The target is an Asp23/Gls24 family envelope stress response protein from Chloroflexota.

Target sequence: MLGTSEGIQETIPGRIIVAPQVLRDIVHQTIAQIPGVARLAAARVGPWSLSGGVRLTIIEDRVRIDLALVVRPDVPFREVARQVQEEVARAIRDLTGLEVAAVNVLIADVEVEDRGPSPAPGSSGGA

Starting nanobody, numbered sequentially rather than by an antibody scheme: QVQLVESGGGLVQPGGSLRLSCAASGRTFSSSNVYLIAWFRQAPGQGLEAVATILVILNKTYYADSVKGRFTISRDNSKNTLYLQMNSLRAEDTAVYYCAAFIRGPNPRWYWGQGTLVTVSS

The predicted pose of the binder on its target:
């Protein structure tokens, strides 16, 4: 009868197992590995992301992730969005055990920098 | 199979210090499938709070706002031991402290120690 060890291992309430900053860093690391993503969008795209294009909503052991991306111009953005959704959800589940309720992707901008070795003759994506 | 055993808890006066230890057996904290290592605490009548966490793949540490600047998480891989150095202790730090690890194996899950009681009282 060793209920004390068993009572701790699986039955500790799983609410808020990881700090939100852990989840944001996992998201950033995951996205950095995806070729079609140039970066997460700056807050200037809209008011909903003051954390570098990532918003997390954590309810018990479920997380909703809202992302704003700047994508490269030579990659189909729908494929990039789907890949981001898949990879971010997988990373959160695999690294933390949290359930991912949704990964929502906003394509906030397209990088105006050179698509190849030559610089573009001027950026028209600006201000 | 992984077992985590905490030690170092006890009674201490406000302003004092304690160092908690967590010895792991069956698997090392340096194993490639150990992804998160953390100290949690639970005060009477309160929920479970993550006070300090290591995200292993980034080798980065995180602290709850309530303990920043006072608590330090560290580990010694040669001893397969996780530490929590707790300084400037306050009455509100009174809780059962748990060592925990998220390990990805055939059955990915959190593993928990049995807890060690820390009481901060005059």
């Amino acid at each position: 009868m060793l209920g004390t060890s068993e009572g701790i291992q699986e039955t500790i309430p799983g609410r808020i197992i990881v700090a939100p900053q852990v989840l944001r860093d996992i998201v950033h690391q995951t996205i950095a590995q995806i070729p079609g993503v140039a970066r997460l969008a700056a807050a200037r795209v809209g008011p909903w992301s003051l954390s570098g294009g990532v918003r997390l909503t954590i309810i018990e052991d479920r997380v909703r992730i809202d992302l704003a991306l700047v994508v490269r111009p030579d990659v189909p953005f729908r494929e990039v969005a789907r890949q981001v959704q898949e990879e971010v959800a997988r990373a959160i589940r695999d690294l933390t055990g949290l359930e991912v309720a949704a990964v929502n992707v906003l394509i906030a901008d397209v990088e105006v920098e050179d698509r190849g070795p030559s610089p573009a003759p001027g950026s028209s994506g600006g201000a | 199979q992984v077992q985590l055993v905490e030690s170092g808890g006890g009674l201490v006066q406000p302003g004092g210090s304690l160092r908690l230890s967590c010895a792991a057996s069956g698997r090392t904290f340096s194993s490639s499938n150990v992804y998160l290592i953390a100290w949690f605490r639970q005060a009477p009548g309160q929920g479970l709070e993550a006070v300090a966490t290591i995200l292993v793949i980034l080798n980065k540490t995180y602290y709850a706002d309530s303990v920043k600047g006072r608590f330090t998480i560290s580990r010694d891989n040669s001893k397969n031991t996780l530490y929590l150095q707790m300084n400037s202790l306050r009455a509100e730090d009174t809780a059962v402290y748990y060592c925990a690890a998220f390990i990805r194996g055939p059955n990915p899950r959190w593993y928990w120690g049995q807890g060690t009681l820390v009481t901060v009282s005059s």

All structures and changes in binding described here are computed predictions, not measurements.

In the first trial, p.Leu58Phe in the binder's CDR2 reduces predicted binding. Leu58 rests against Asp25 and Gln29 on a target helix, whereas the phenylalanine variant cannot be placed reliably, so its contacts offer no explanation. The starting design remains the parent sequence, on which the next trial builds.

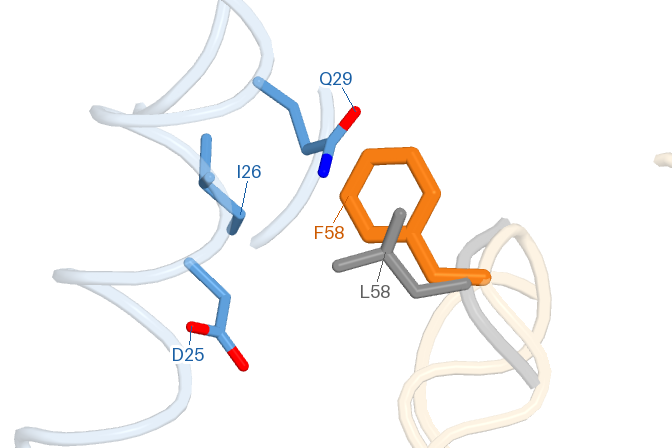
Replacement p.Leu58Phe beside target Asp25, Ile26 and Gln29, with the old side chain gray, the new one orange and target residues blue. Here and below, any dashes link polar atoms that lie close in one sampled model; the description keeps to bonds found in a majority of the models.

With p.Tyr35Asn installed in CDR1, the nanobody is predicted to be a superior binder. Tyrosine lies against target Asp94 and Leu95; asparagine keeps the Leu95 contact and hydrogen-bonds to the Asp94 backbone. A compact residue may suit this helix end better than a bulky ring. The variant becomes the parent sequence.

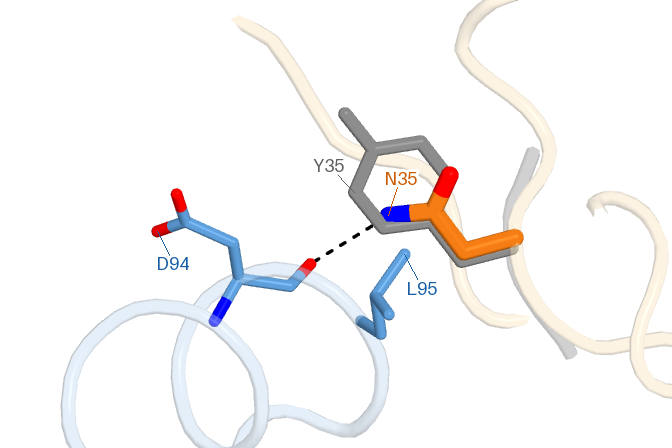
Replacement p.Tyr35Asn beside target Asp94 and Leu95.

Tried again alongside Asn35, p.Leu58Phe looks like a step backward in predicted binding. The ring keeps target Gln29 but exchanges Asp25 for Ile26, and the binder shifts, perhaps to accommodate the extra bulk. Leu58 is retained.

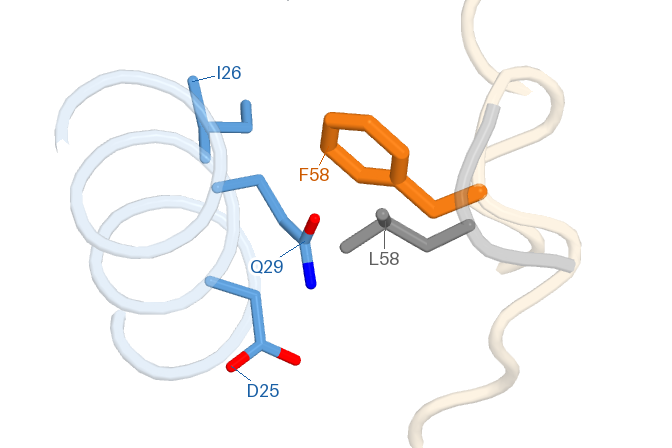
Replacement p.Leu58Phe beside target Asp25, Ile26 and Gln29.

Under p.Tyr62Phe in CDR2, predicted affinity goes down sharply. Tyr62 covers target Gln21, Val22 and Asp25 and hydrogen-bonds to Asp25. The variant has no dependable binding position, but since only the hydroxyl is removed, that bond probably matters.

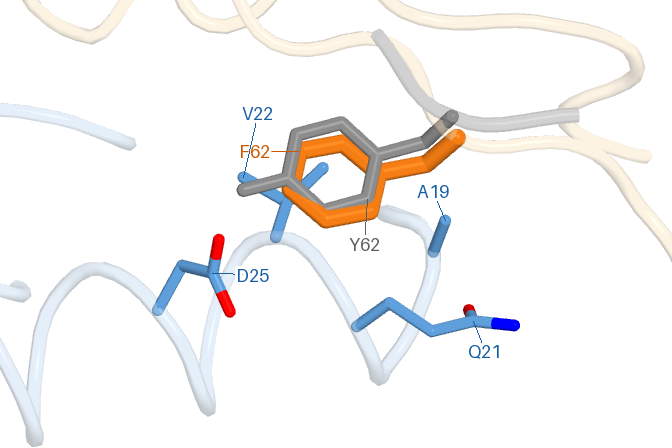
Replacement p.Tyr62Phe beside target Gln21, Val22 and Asp25.

The binder with p.Lys60Tyr, p.Tyr62Asn and p.Arg109Ala is expected to bind far less avidly than the parent sequence. Beforehand, Lys60 forms a salt bridge with target Asp25, which Tyr62 also engages, while Arg109 in CDR3 has no lasting contact. No trustworthy complex emerges; disturbing both partners of Asp25 is a plausible cause, though no replacement is isolated.

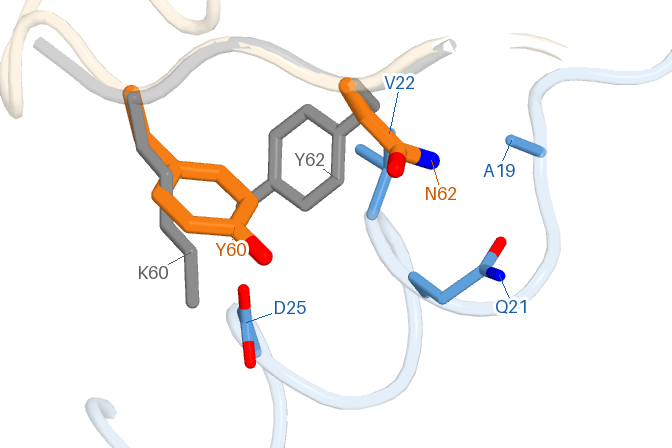
Replacements p.Tyr62Asn and p.Lys60Tyr, overlaid on the earlier pose, beside target Gln21, Val22 and Asp25.

Together, p.Leu36Phe, p.Leu58Thr and p.Tyr111Trp greatly weaken predicted affinity. In the parent sequence, Leu36 of CDR1 meets target Thr96, Leu58 meets Asp25 and Gln29, and Tyr111 of CDR3 has no consistent partner. The variant's placement is uncertain, leaving the loss unexplained.

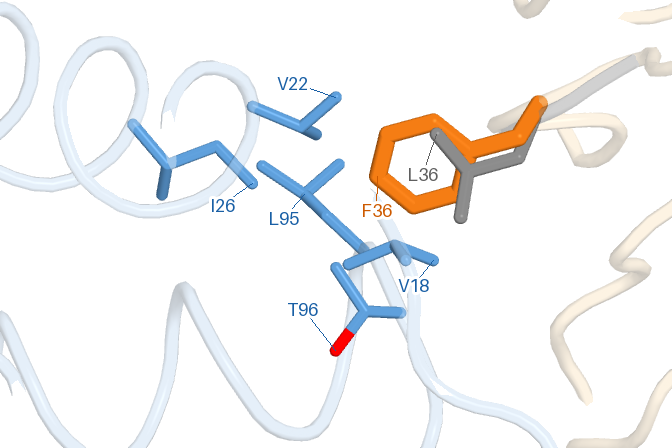
Replacement p.Leu36Phe, overlaid on the earlier pose, beside target Val18, Leu95 and Thr96.

What p.Leu55Phe, p.Tyr62Met and p.Phe102Gly do to predicted binding is reduce it severely. Leu55 in CDR2 normally touches target Ile26, Tyr62 bonds to Asp25, and Phe102 in CDR3 spans Leu95, Thr96 and Gly97. No reliable arrangement is found, possibly because both faces of the site lose an aromatic partner at once.

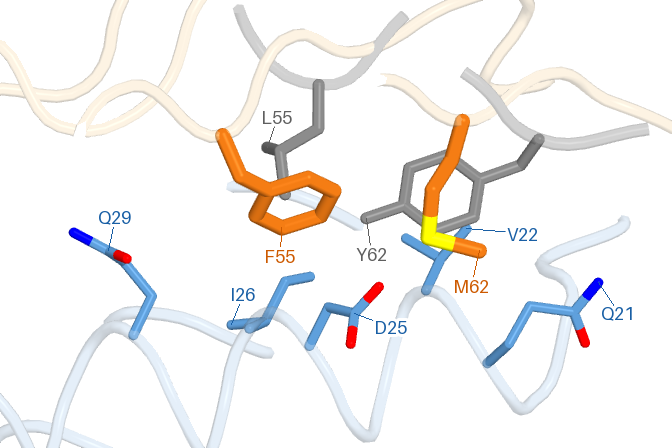
Replacements p.Tyr62Met and p.Leu55Phe beside target Val22, Asp25 and Ile26.

With p.Asn35Gly, p.Leu58Phe and p.Pro108Gly installed, the nanobody is modelled as a superior binder. Gly35 gives up the hydrogen bond to target Asp94 and only grazes Leu95, Phe58 keeps Gln29 but leaves Asp25, and position 108 in CDR3 has no stable contact before or after. As the binder shifts, its Leu36 reaches target Val18, its Arg104 reaches Leu95, and its Trp110 hydrogen-bonds to the Thr96 backbone, while framework Trp112 leaves target Ile16. Flexible glycines may let the loops settle differently, which could explain why Phe58, unfavorable alone, is accepted here. All three replacements enter the parent sequence, with none credited separately.

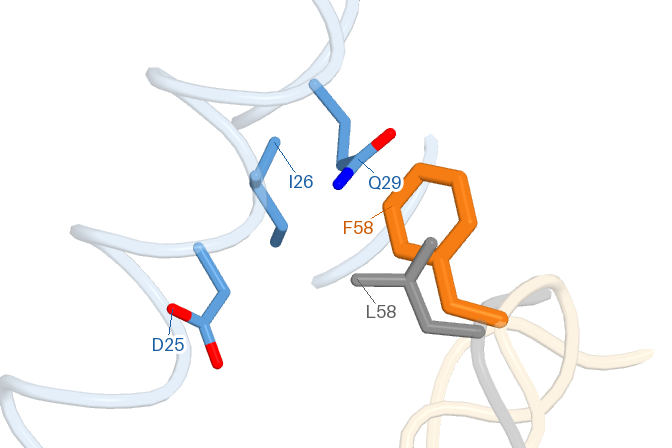
Replacement p.Leu58Phe beside target Asp25, Ile26 and Gln29.

The p.Arg104Trp mutant looks like a large step backward in predicted binding. Arg104 in CDR3 forms a salt bridge with target Asp94 and leans on Leu95, whereas tryptophan merely rests against Asp94. A neutral ring apparently cannot substitute for the charge pair.

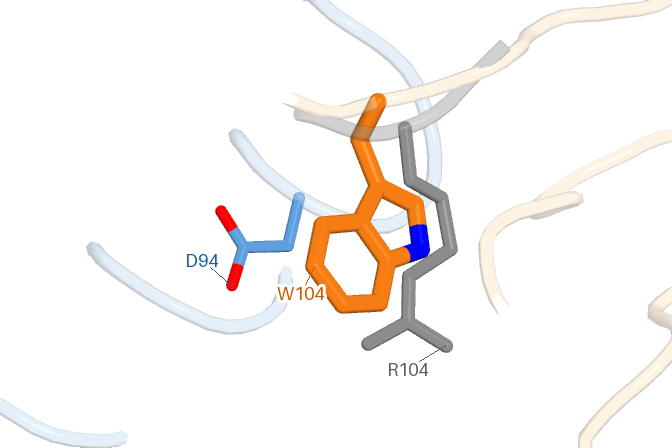
Replacement p.Arg104Trp beside target Asp94, with the old binder overlaid on the new pose.

Under p.Lys60Asn, p.Tyr62Asn and p.Phe102Gln, predicted affinity falls steeply. Neutral amides replace both polar partners of target Asp25 and the ring that covers target Leu95 to Gly97. Lost charge and hydrophobic surface could both contribute, but the modelled complex is too uncertain to tell.

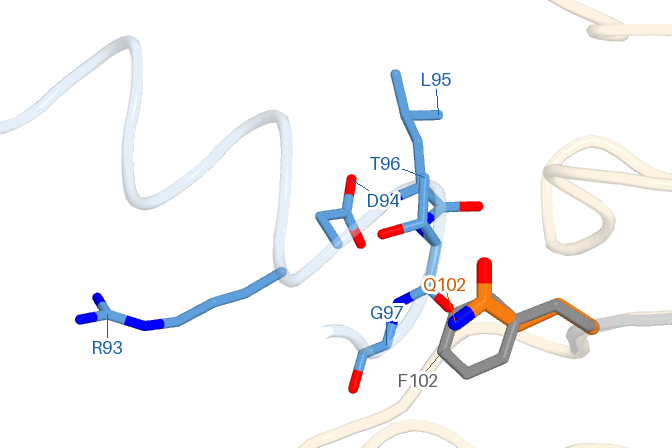
Replacement p.Phe102Gln, overlaid on the earlier pose, beside target Leu95, Thr96 and Gly97.

The binder with p.Phe58Leu, p.Arg104Ala and p.Asn107Ser is expected to bind less avidly than the parent sequence. In a shifted pose, Leu58 regains target Asp25 alongside Gln29, while Ala104 touches Asp94 without the salt bridge or the Leu95 contact. Position 107 in CDR3 has no persistent partner either way. The missing charge is a likely, though unisolated, contributor.

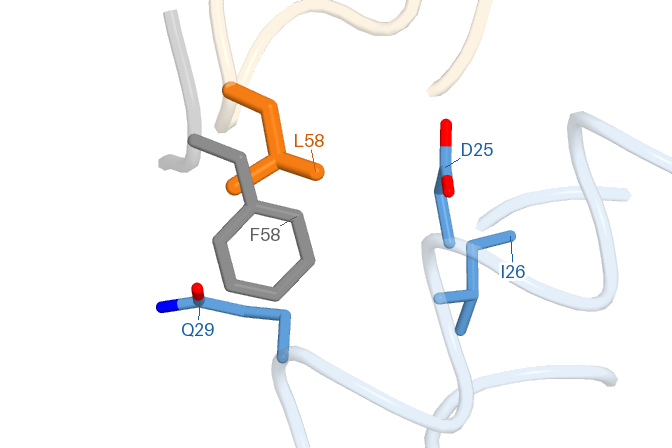
Replacement p.Phe58Leu beside target Asp25, Ile26 and Gln29.

The replacement p.Tyr62Ala weakens predicted affinity. Alanine reaches only target Gln21, abandoning Val22 and Asp25. The binder moves, losing the Lys60 salt bridge, the Trp110 hydrogen bond and the contact of Leu36 with target Val18. Its Phe40, Thr53 and Leu55 gain target Ile16, Val22 and Leu95, respectively, which may explain why alanine costs less than phenylalanine does in the earlier background.

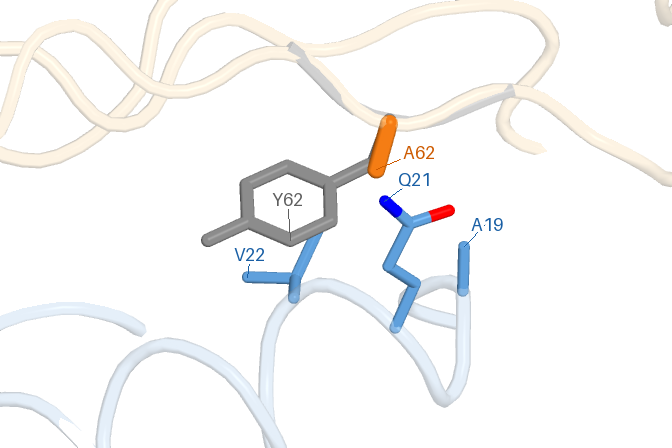
Replacement p.Tyr62Ala beside target Ala19, Gln21 and Val22, with the old binder overlaid on the new pose.

The effect of p.Leu36His is to reduce predicted binding greatly. Histidine keeps leucine's contacts with target Val18 and Thr96 and adds a hydrogen bond to the Leu95 backbone, while binder Phe58 and Phe102 gain target Ile26 and Asp94, respectively. These contacts do not explain the loss; burying a polar ring in place of leucine may be costly.

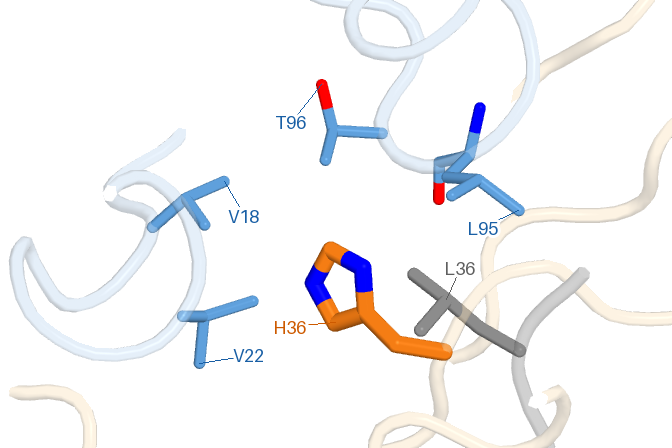
Replacement p.Leu36His beside target Val18, Leu95 and Thr96.

With p.Tyr62Arg installed, the nanobody is predicted to be a far inferior binder. Arginine still covers target Gln21, Val22 and Asp25 and forms a salt bridge with Asp25. However, the binder shifts, bringing its Thr53 onto target Val22, and Lys60 loses its own bridge. The two positive side chains may compete for one carboxylate.

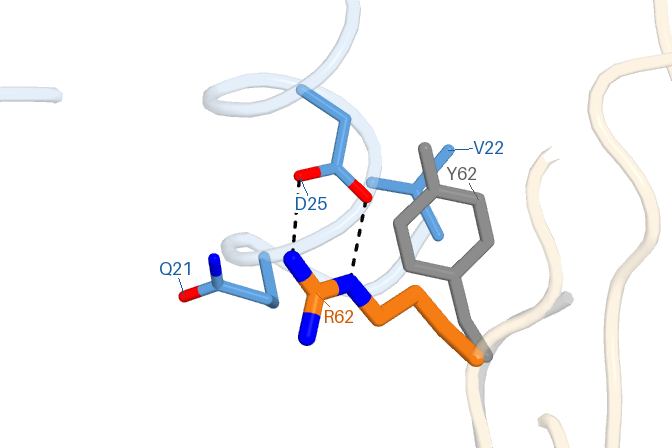
Replacement p.Tyr62Arg beside target Gln21, Val22 and Asp25, with the old binder overlaid on the new pose.

The mutant combining p.Gly35Tyr, p.Phe58Lys and p.Arg104Thr looks like a major setback in predicted binding. The original residues, respectively, brush target Leu95, rest on Gln29 and pair with Asp94. The variant has no credible placement, so the removed Arg104 charge is only one possible cause.

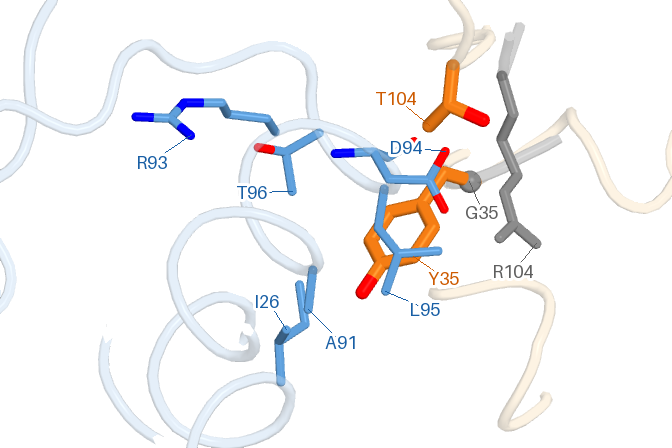
Replacements p.Gly35Tyr and p.Arg104Thr, overlaid on the earlier pose, beside target Asp94 and Leu95.

Under p.Gly35Ser, p.Phe102Ile and p.Arg104Ala, predicted affinity drops sharply. Ser35 sits against target Leu95 and hydrogen-bonds to its backbone, but Ile102 no longer reaches Gly97, and Ala104 only skims Asp94 and Leu95. In the shifted binder, Leu55 and Phe58 gain target Val22 and Ile26, and Asn107 makes a backbone hydrogen bond with target Asp94, while Leu36 loses both Val18 and Thr96. The gains seem unable to offset the lost salt bridge and packing.

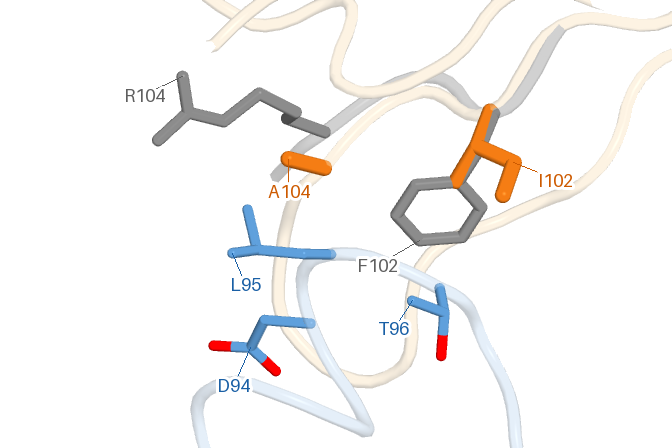
Replacements p.Phe102Ile and p.Arg104Ala beside target Asp94, Leu95 and Thr96, with the old binder overlaid on the new pose.

The best design comes from the eighth trial and differs from the start by p.Tyr35Gly, p.Leu58Phe and p.Pro108Gly. It is predicted to bind far better than the starting nanobody, through a confidently modelled interface.

Final sequence: QVQLVESGGGLVQPGGSLRLSCAASGRTFSSSNVGLIAWFRQAPGQGLEAVATILVIFNKTYYADSVKGRFTISRDNSKNTLYLQMNSLRAEDTAVYYCAAFIRGPNGRWYWGQGTLVTVSS

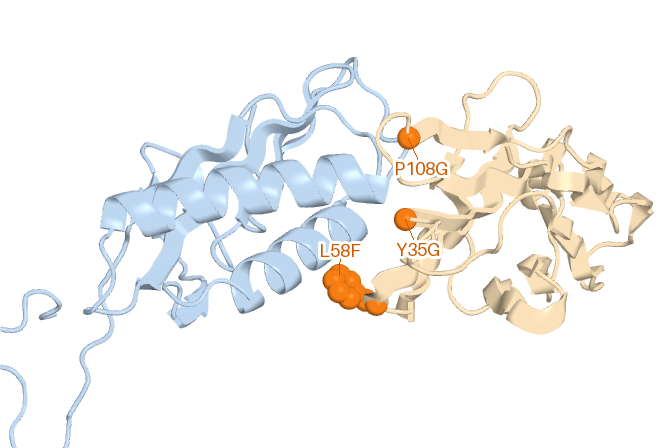
The final complex, with the target pale blue, the binder pale orange and side chains that differ from the start as orange spheres.

The predictions favor a binder that engages two acidic helix residues on the target: Asp25 through the charge of Lys60 and the hydroxyl-bearing ring of Tyr62, and Asp94 through the charge of Arg104. Around these, the preferred design has hydrophobic side chains, with binder Leu36 on target Val18 and Thr96, Phe40 on Ile17, Leu55 on Ile26, Ile57 on Leu95, and Phe102 across Leu95 to Gly97. Binder Trp110 adds a hydrogen bond to the Thr96 backbone. Among these positions, only 36, 62 and 104 are tested singly.

A residue smaller than tyrosine is favored at binder position 35, and Phe58 appears in an improvement only together with Gly35 and Gly108. The predictions argue against replacing Tyr62, removing the charge at 104 or placing histidine at 36, even when the replacement brings a new hydrogen bond or salt bridge.